User: How does this starting nanobody sit on its target, the integration host factor-like helix-two turn-helix domain-containing protein from Collinsella intestinalis?

Target: MSGVLPELTTDQRDAALRKAIEARRERAAAKEAIKAGTVRPAEIIRAPEGPYSKMRLFEFLTACPGIGPTTARKIIVALGVGEGRRLRGLGPRQKSRLAEAVTAIANGEPASSAICRAIES

Starting design: QVQLQESGGGLVQPGGSLTLSCAASGYTRGIVAMGWFRQAPGKENEGVAAITSREGTRTYADSVKGRFTISRDNAKDTVYLRMNSLKPEDTAIYYCASLVYDRRTGILDFYWGQGTQVTVSS

Modelled complex:
Amino acid sequence: MSGVLPELTTDQRDAALRKAIEARRERAAAKEAIKAGTVRPAEIIRAPEGPYSKMRLFEFLTACPGIGPTTARKIIVALGVGEGRRLRGLGPRQKSRLAEAVTAIANGEPASSAICRAIES
Amino acid sequence: QVQLQESGGGLVQPGGSLTLSCAASGYTRGIVAMGWFRQAPGKENEGVAAITSREGTRTYADSVKGRFTISRDNAKDTVYLRMNSLKPEDTAIYYCASLVYDRRTGILDFYWGQGTQVTVSS
Repeated sequence: MSGVLPELTTDQRDAALRKAIEARRERAAAKEAIKAGTVRPAEIIRAPEGPYSKMRLFEFLTACPGIGPTTARKIIVALGVGEGRRLRGLGPRQKSRLAEAVTAIANGEPASSAICRAIES
Repeated sequence: QVQLQESGGGLVQPGGSLTLSCAASGYTRGIVAMGWFRQAPGKENEGVAAITSREGTRTYADSVKGRFTISRDNAKDTVYLRMNSLKPEDTAIYYCASLVYDRRTGILDFYWGQGTQVTVSS
């Protein structure tokens, strides 16, 4: 007779799946708002709320105008944080530097210049 | 242009230690950050540890925190990765990388070493 731990019921698994789908949809809508310009990335960085608070930095950056995966990695390395860092885990100085760089890139400044000036200077 | 030379790789038993080094030469004034990435067979390239040039901020992958230490020699553009308590999962090619801003061109880009093999096996 093996000792079998209780497993989740079918209803519990269904509820967990629905919650996961809803969270994924909320995350996608949050990213779309950034891309569409409905929210300002700098304001999100300074006070991340709702789906933005748990968003990983790489995911957030690649949703920002003018920032692809290569640029996002350069920002993260220059800022001195890991890619797994969430927005809510950034310190105040990191947030200030990041907000400045992201805003400059969105306004058309070349990414190399914006990163070096805002983050590395 | 920056050239990076890694050394210190090798074969070590689980629980053992190694220290990797990476010496930067050429246009080193533009270095923004230096660090280590690794690639295990069948896996994506991942960041292991890095140190920023101006502030010396050190970062580590969660999988290596408490076991690995990055440091640098300020007199020479050399970074070190001391790896303790090595596990078979740490087996990979370790690449030194440097993020460099070239003021002449205005380009910020990564430069990579050729890699050094670390194998952790009994």

Advisor: Everything said here about structure and binding comes from computed predictions, not measurements. Numbering runs sequentially along each chain.

The binder's CDR3 lays Leu99, Tyr101, Leu108 and Phe110 against the target's helices around Lys74 and Ser112, with framework Phe37 alongside. In CDR1, Val32 meets target Ala78 and Glu120. CDR2 sets Thr57 and Thr59 against the target's loop at Gly80, while its Arg54 and Glu55 make polar contacts. Each mutant is compared with the template, meaning the best design so far.

User: What does leucine 108 to isoleucine do in CDR3?

Advisor: The modelled interface deteriorates sharply. Leu108 makes backbone hydrogen bonds with target Lys74 and Ser112 and rests against Ser112 and Ile115, whereas the mutant cannot be placed reliably. Isoleucine is the same size but branches nearer the backbone, so shape probably matters here.

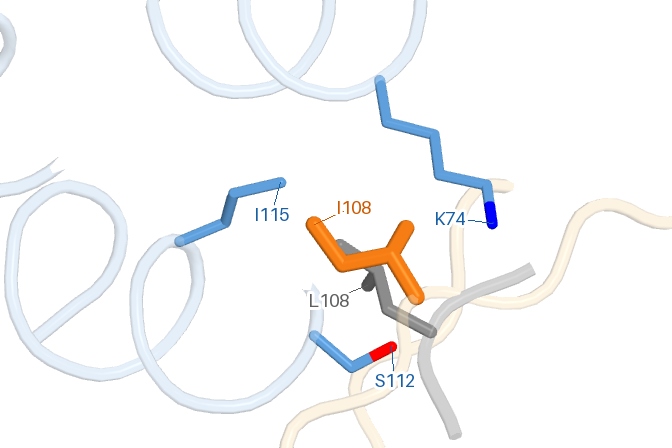
Leucine 108 (gray) to isoleucine (orange), overlaid on the template's pose, with target Lys74, Ser112 and Ile115 (blue). Throughout, dashed lines are the polar contacts of just the one model drawn; the discussion ignores those that don't recur across predictions.

User: And phenylalanine 110 to valine, in the same loop?

Advisor: This causes a large deterioration. The Phe110 ring lies against target Arg73, Lys74 and Val77, and with valine no dependable binding pose emerges. Arginine and lysine have long hydrocarbon stems, which valine may be too short to cover.

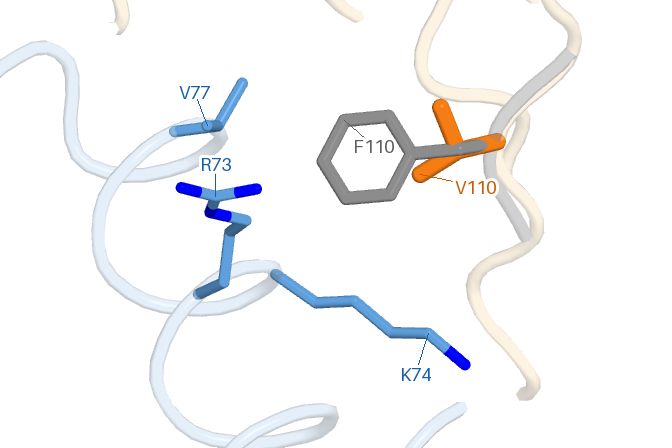
Phenylalanine 110 to valine on the template's pose, beside target Arg73, Lys74 and Val77.

User: What about arginine 54 to glutamine in CDR2?

Advisor: The modelled interface deteriorates badly. Arg54 hydrogen bonds to the backbone of target Glu120, while the mutant's placement is uncertain. Glutamine can also donate hydrogen bonds, so arginine's reach or charge may be what counts.

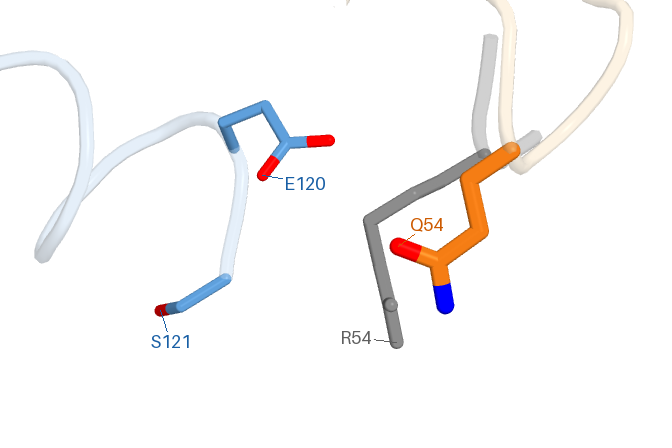
Arginine 54 to glutamine, superimposed on the template near target Glu120 and Ser121.

User: How does leucine 99 to tyrosine fare in CDR3?

Advisor: It deteriorates the modelled interface severely. Leu99 nestles among target Lys74, Val77 and Ala78, and the tyrosine mutant has no convincing pose. A rigid ring may not fit so close to the helix.

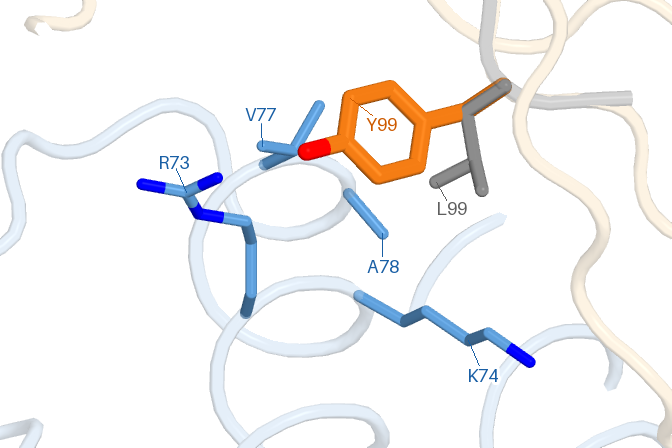
Leucine 99 to tyrosine on the template's pose, with target Arg73, Lys74, Val77 and Ala78.

User: What happens with valine 32 to arginine in CDR1?

Advisor: There is a steep deterioration. Val32 touches target Ala78 and Glu120, but with arginine the prediction cannot settle on an arrangement. Although the nearby glutamate might seem a natural partner, the site may accommodate a bulky charged group poorly.

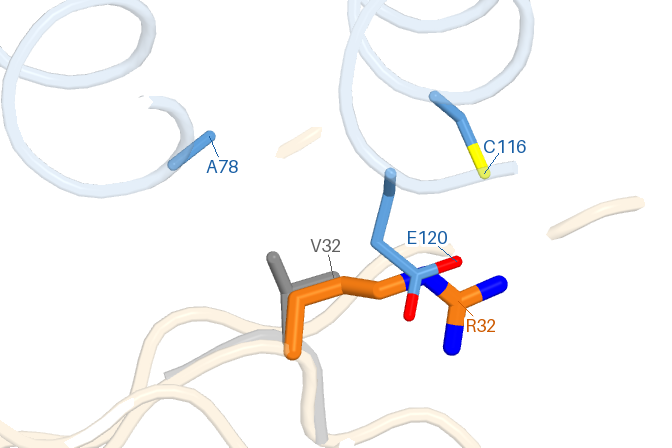
Valine 32 to arginine, overlaid on the template beside target Ala78, Cys116 and Glu120.

User: And valine 32 to methionine?

Advisor: The modelled interface improves, and this mutant becomes the template. Met32 keeps valine's contact with target Glu120 but loses Ala78, so the contacts alone do not explain the gain. A flexible, uncharged side chain may adapt better to this surface.

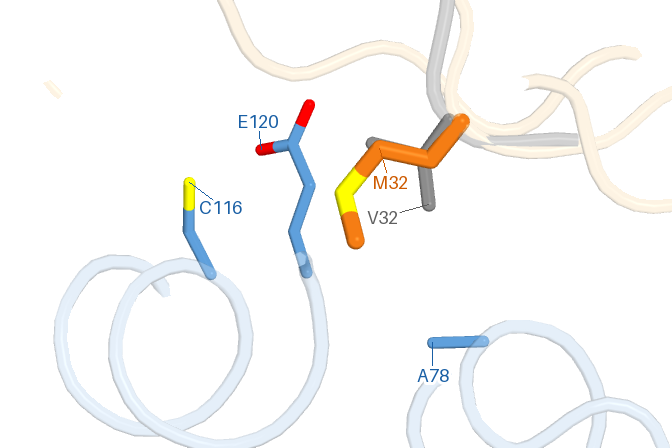
Valine 32 to methionine, with target Ala78, Cys116 and Glu120.

User: With Met32 in place, what does arginine 54 to tyrosine do?

Advisor: The modelled interface deteriorates greatly. In this template Arg54 leans on target Glu120, and tyrosine leaves the binder without a trustworthy pose. Aromatic bulk apparently cannot replace a flexible, positive side chain.

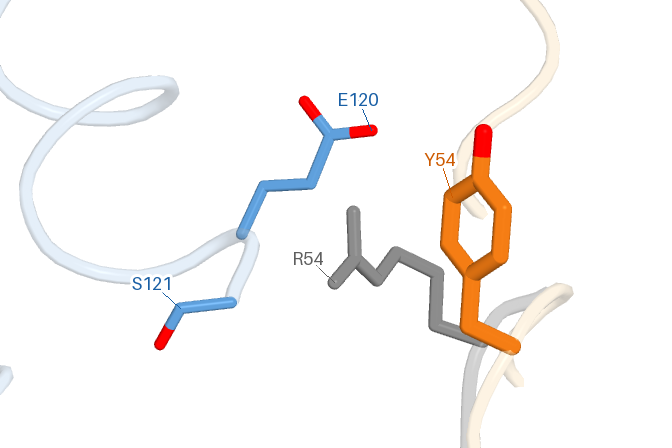
Arginine 54 to tyrosine on the template's pose, near target Glu120 and Ser121.

User: What about its neighbour, glutamate 55 to methionine?

Advisor: The modelled interface is essentially unchanged, and the template keeps glutamate. Glu55 forms salt bridges with target Arg93 and Arg97, while Met55 makes no lasting contact. Those bridges seem to add little, perhaps because pairing charges costs them favorable interactions with water.

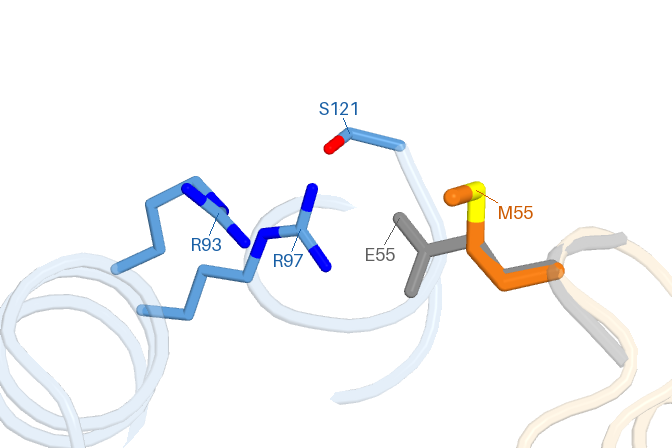
Glutamate 55 to methionine, with target Arg93, Arg97 and Ser121.

User: How does arginine 54 to asparagine turn out?

Advisor: It brings a severe deterioration. Where Arg54 lay against target Glu120, the mutant has no reliable placement. Asparagine, glutamine and tyrosine all lack the positive charge, which may matter near that acidic residue, though none of them separates charge from shape.

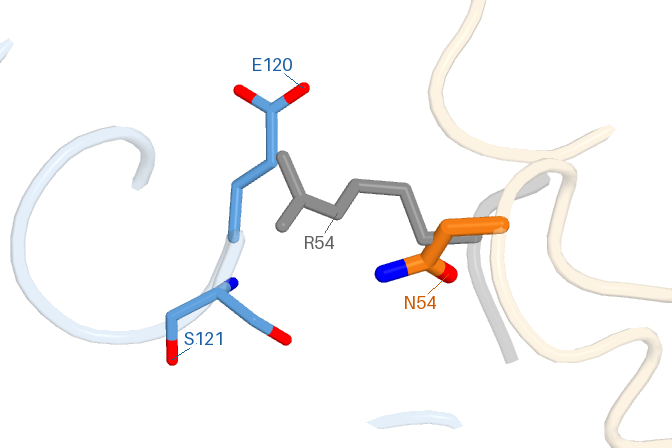
Arginine 54 to asparagine, overlaid on the template beside target Glu120 and Ser121.

User: And threonine 52 to tryptophan, also in CDR2?

Advisor: The modelled interface deteriorates heavily. Thr52 only grazes target Val77, Ala78 and Gly80, and with tryptophan the docking becomes uncertain. Light contact need not mean spare room, and the large indole probably crowds the end of the helix.

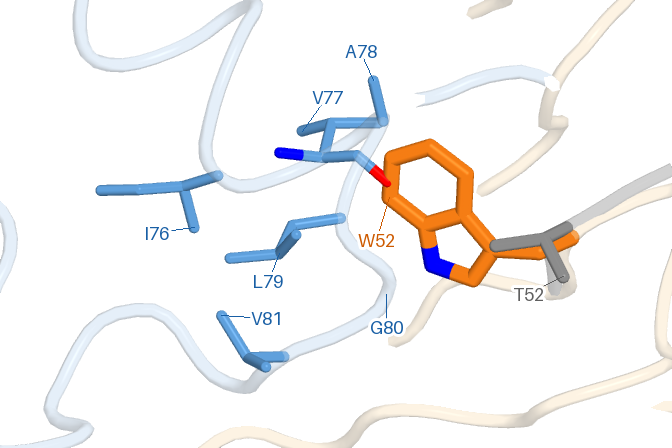
Threonine 52 to tryptophan on the template's pose, along target Ile76 through Val81.

User: What does tyrosine 101 to leucine do in CDR3?

Advisor: A large deterioration follows. Tyr101 contacts target Ser112 and Cys116, whereas Leu101 keeps only Cys116. The binder also shifts, and its Leu108 no longer presses against target Lys74. The tyrosine may therefore help position the rest of the loop.

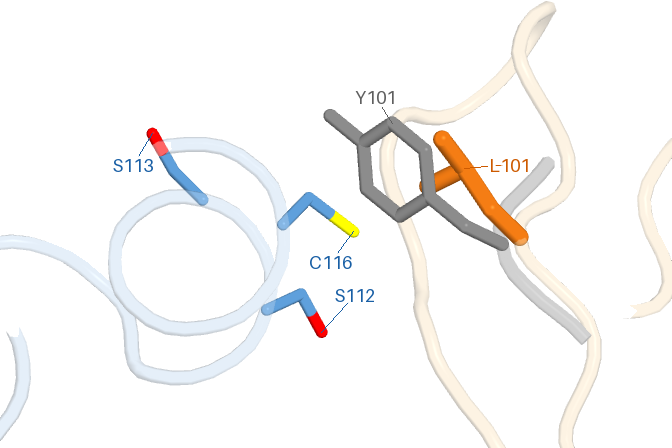
Tyrosine 101 to leucine, with target Ser112, Ser113 and Cys116.

User: What about phenylalanine 110 to tyrosine?

Advisor: The modelled interface deteriorates drastically. Phe110 fits against target Arg73, Lys74 and Val77, yet an added hydroxyl leaves no credible pose. Together with the valine mutant, this suggests a site that needs a ring but cannot take a polar extension.

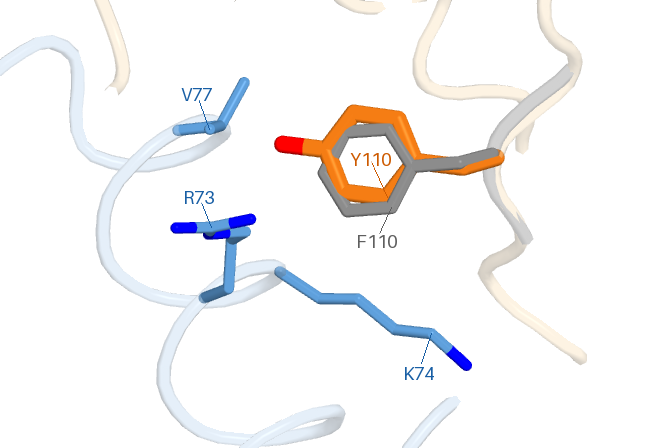
Phenylalanine 110 to tyrosine, superimposed on the template with target Arg73, Lys74 and Val77.

User: How does methionine 32 to leucine compare?

Advisor: The modelled interface holds about level, so Met32 stays. Leucine touches target Ile119 in place of methionine's contact with Glu120. The position seems to accept either hydrophobic side chain, each somewhat larger than valine.

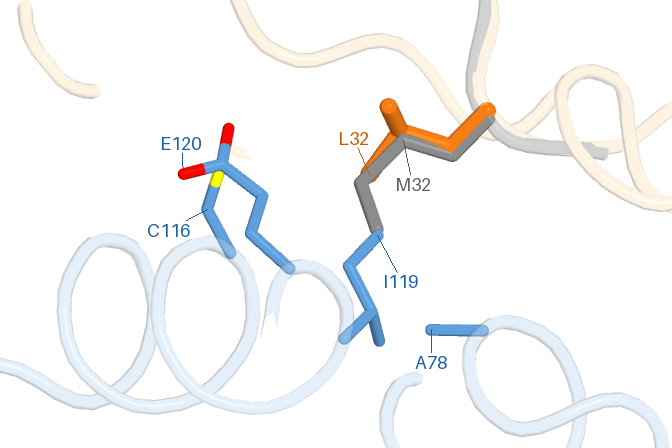
Methionine 32 to leucine, with target Ala78, Cys116, Ile119 and Glu120.

User: And aspartate 109 to tyrosine in CDR3?

Advisor: This mutation sharply deteriorates the modelled interface. Asp109 forms a salt bridge with target Lys74, and the mutant cannot be positioned with any certainty. This charge pair may matter more than those of binder Glu55, although tyrosine's bulk could also be responsible.

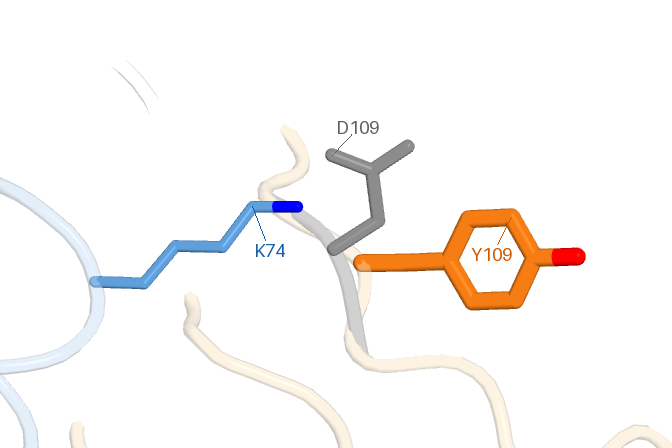
Aspartate 109 to tyrosine on the template's pose, beside target Lys74.

User: What happens with leucine 99 to tryptophan?

Advisor: The modelled interface deteriorates by a wide margin. Leucine's fit against target Lys74, Val77 and Ala78 gives way to an unresolved pose. As with tyrosine here, the likely cause is too much bulk against the helix.

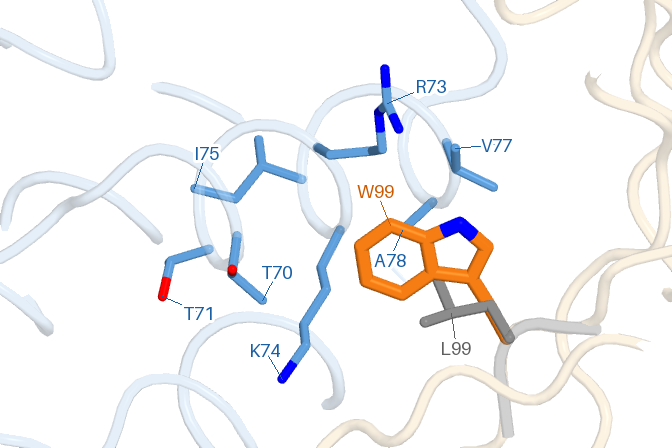
Leucine 99 to tryptophan, overlaid on the template with target residues including Lys74, Val77 and Ala78.

User: What does threonine 59 to serine do in CDR2?

Advisor: It improves the modelled interface, and Ser59 joins the template. Thr59 touches target Gly80 and Val81, while serine retains only Val81. Dropping a methyl group may ease the fit against this loop, but the contacts do not establish why it helps.

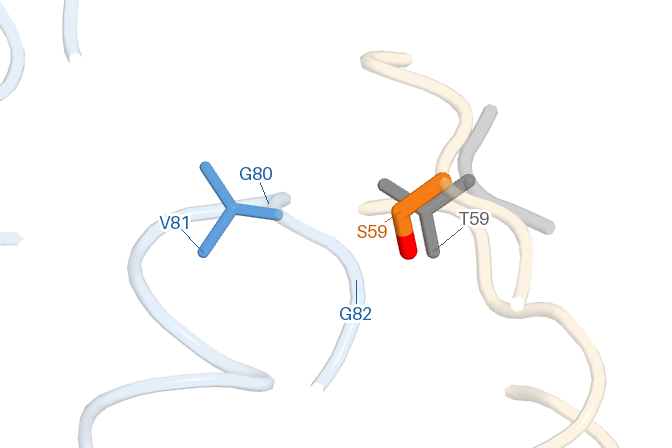
Threonine 59 to serine, with target Gly80, Val81 and Gly82.

User: Which design is best overall?

Advisor: It carries valine 32 to methionine and threonine 59 to serine. Its modelled interface improves greatly on the start and is predicted with confidence.

Final design: QVQLQESGGGLVQPGGSLTLSCAASGYTRGIMAMGWFRQAPGKENEGVAAITSREGTRSYADSVKGRFTISRDNAKDTVYLRMNSLKPEDTAIYYCASLVYDRRTGILDFYWGQGTQVTVSS

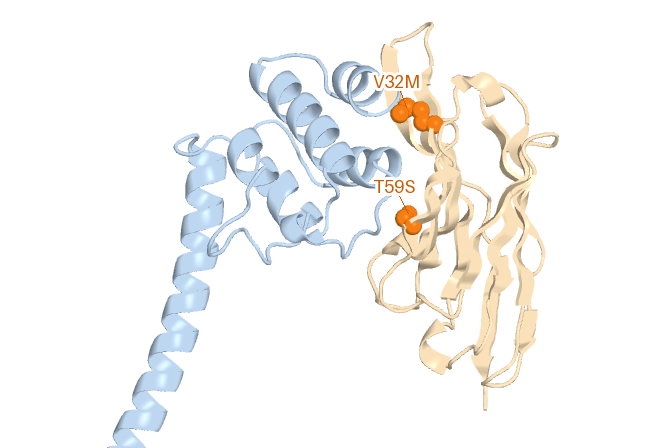
The final complex, with the target pale blue, the binder pale orange and the mutated Met32 and Ser59 side chains as orange spheres.

User: So what does this target want from a binder?

Advisor: The predictions favor a closely fitted CDR3. That means leucine at 99 and phenylalanine at 110 against the target helix bearing Lys74 and Val77, and aspartate at 109 paired with Lys74. Tyrosine at 101 and leucine at 108 cover the target helix around Ser112, with Leu108 adding backbone hydrogen bonds.

Around that core, they favor methionine or leucine at binder position 32, where Met32 ends up against target Cys116 and Glu120, and a small serine at 59. Arginine is preferred at 54, though the reason is unsettled, since the final model puts it near the like charge of target Arg97. Position 55 tolerates losing its salt bridges. Binder Phe37 and Asn45 also meet target Arg73, binder Gly47 meets Glu83, and binder Thr57 meets Gly80, but no mutant tests their importance.

The predictions argue against large aromatics at binder positions 52, 99 and 109, arginine at 32, and smaller aliphatic replacements for the rings at 101 and 110. Even isoleucine at 108 or tyrosine at 110 is strongly disfavored, so chemical similarity is a poor guide within this core.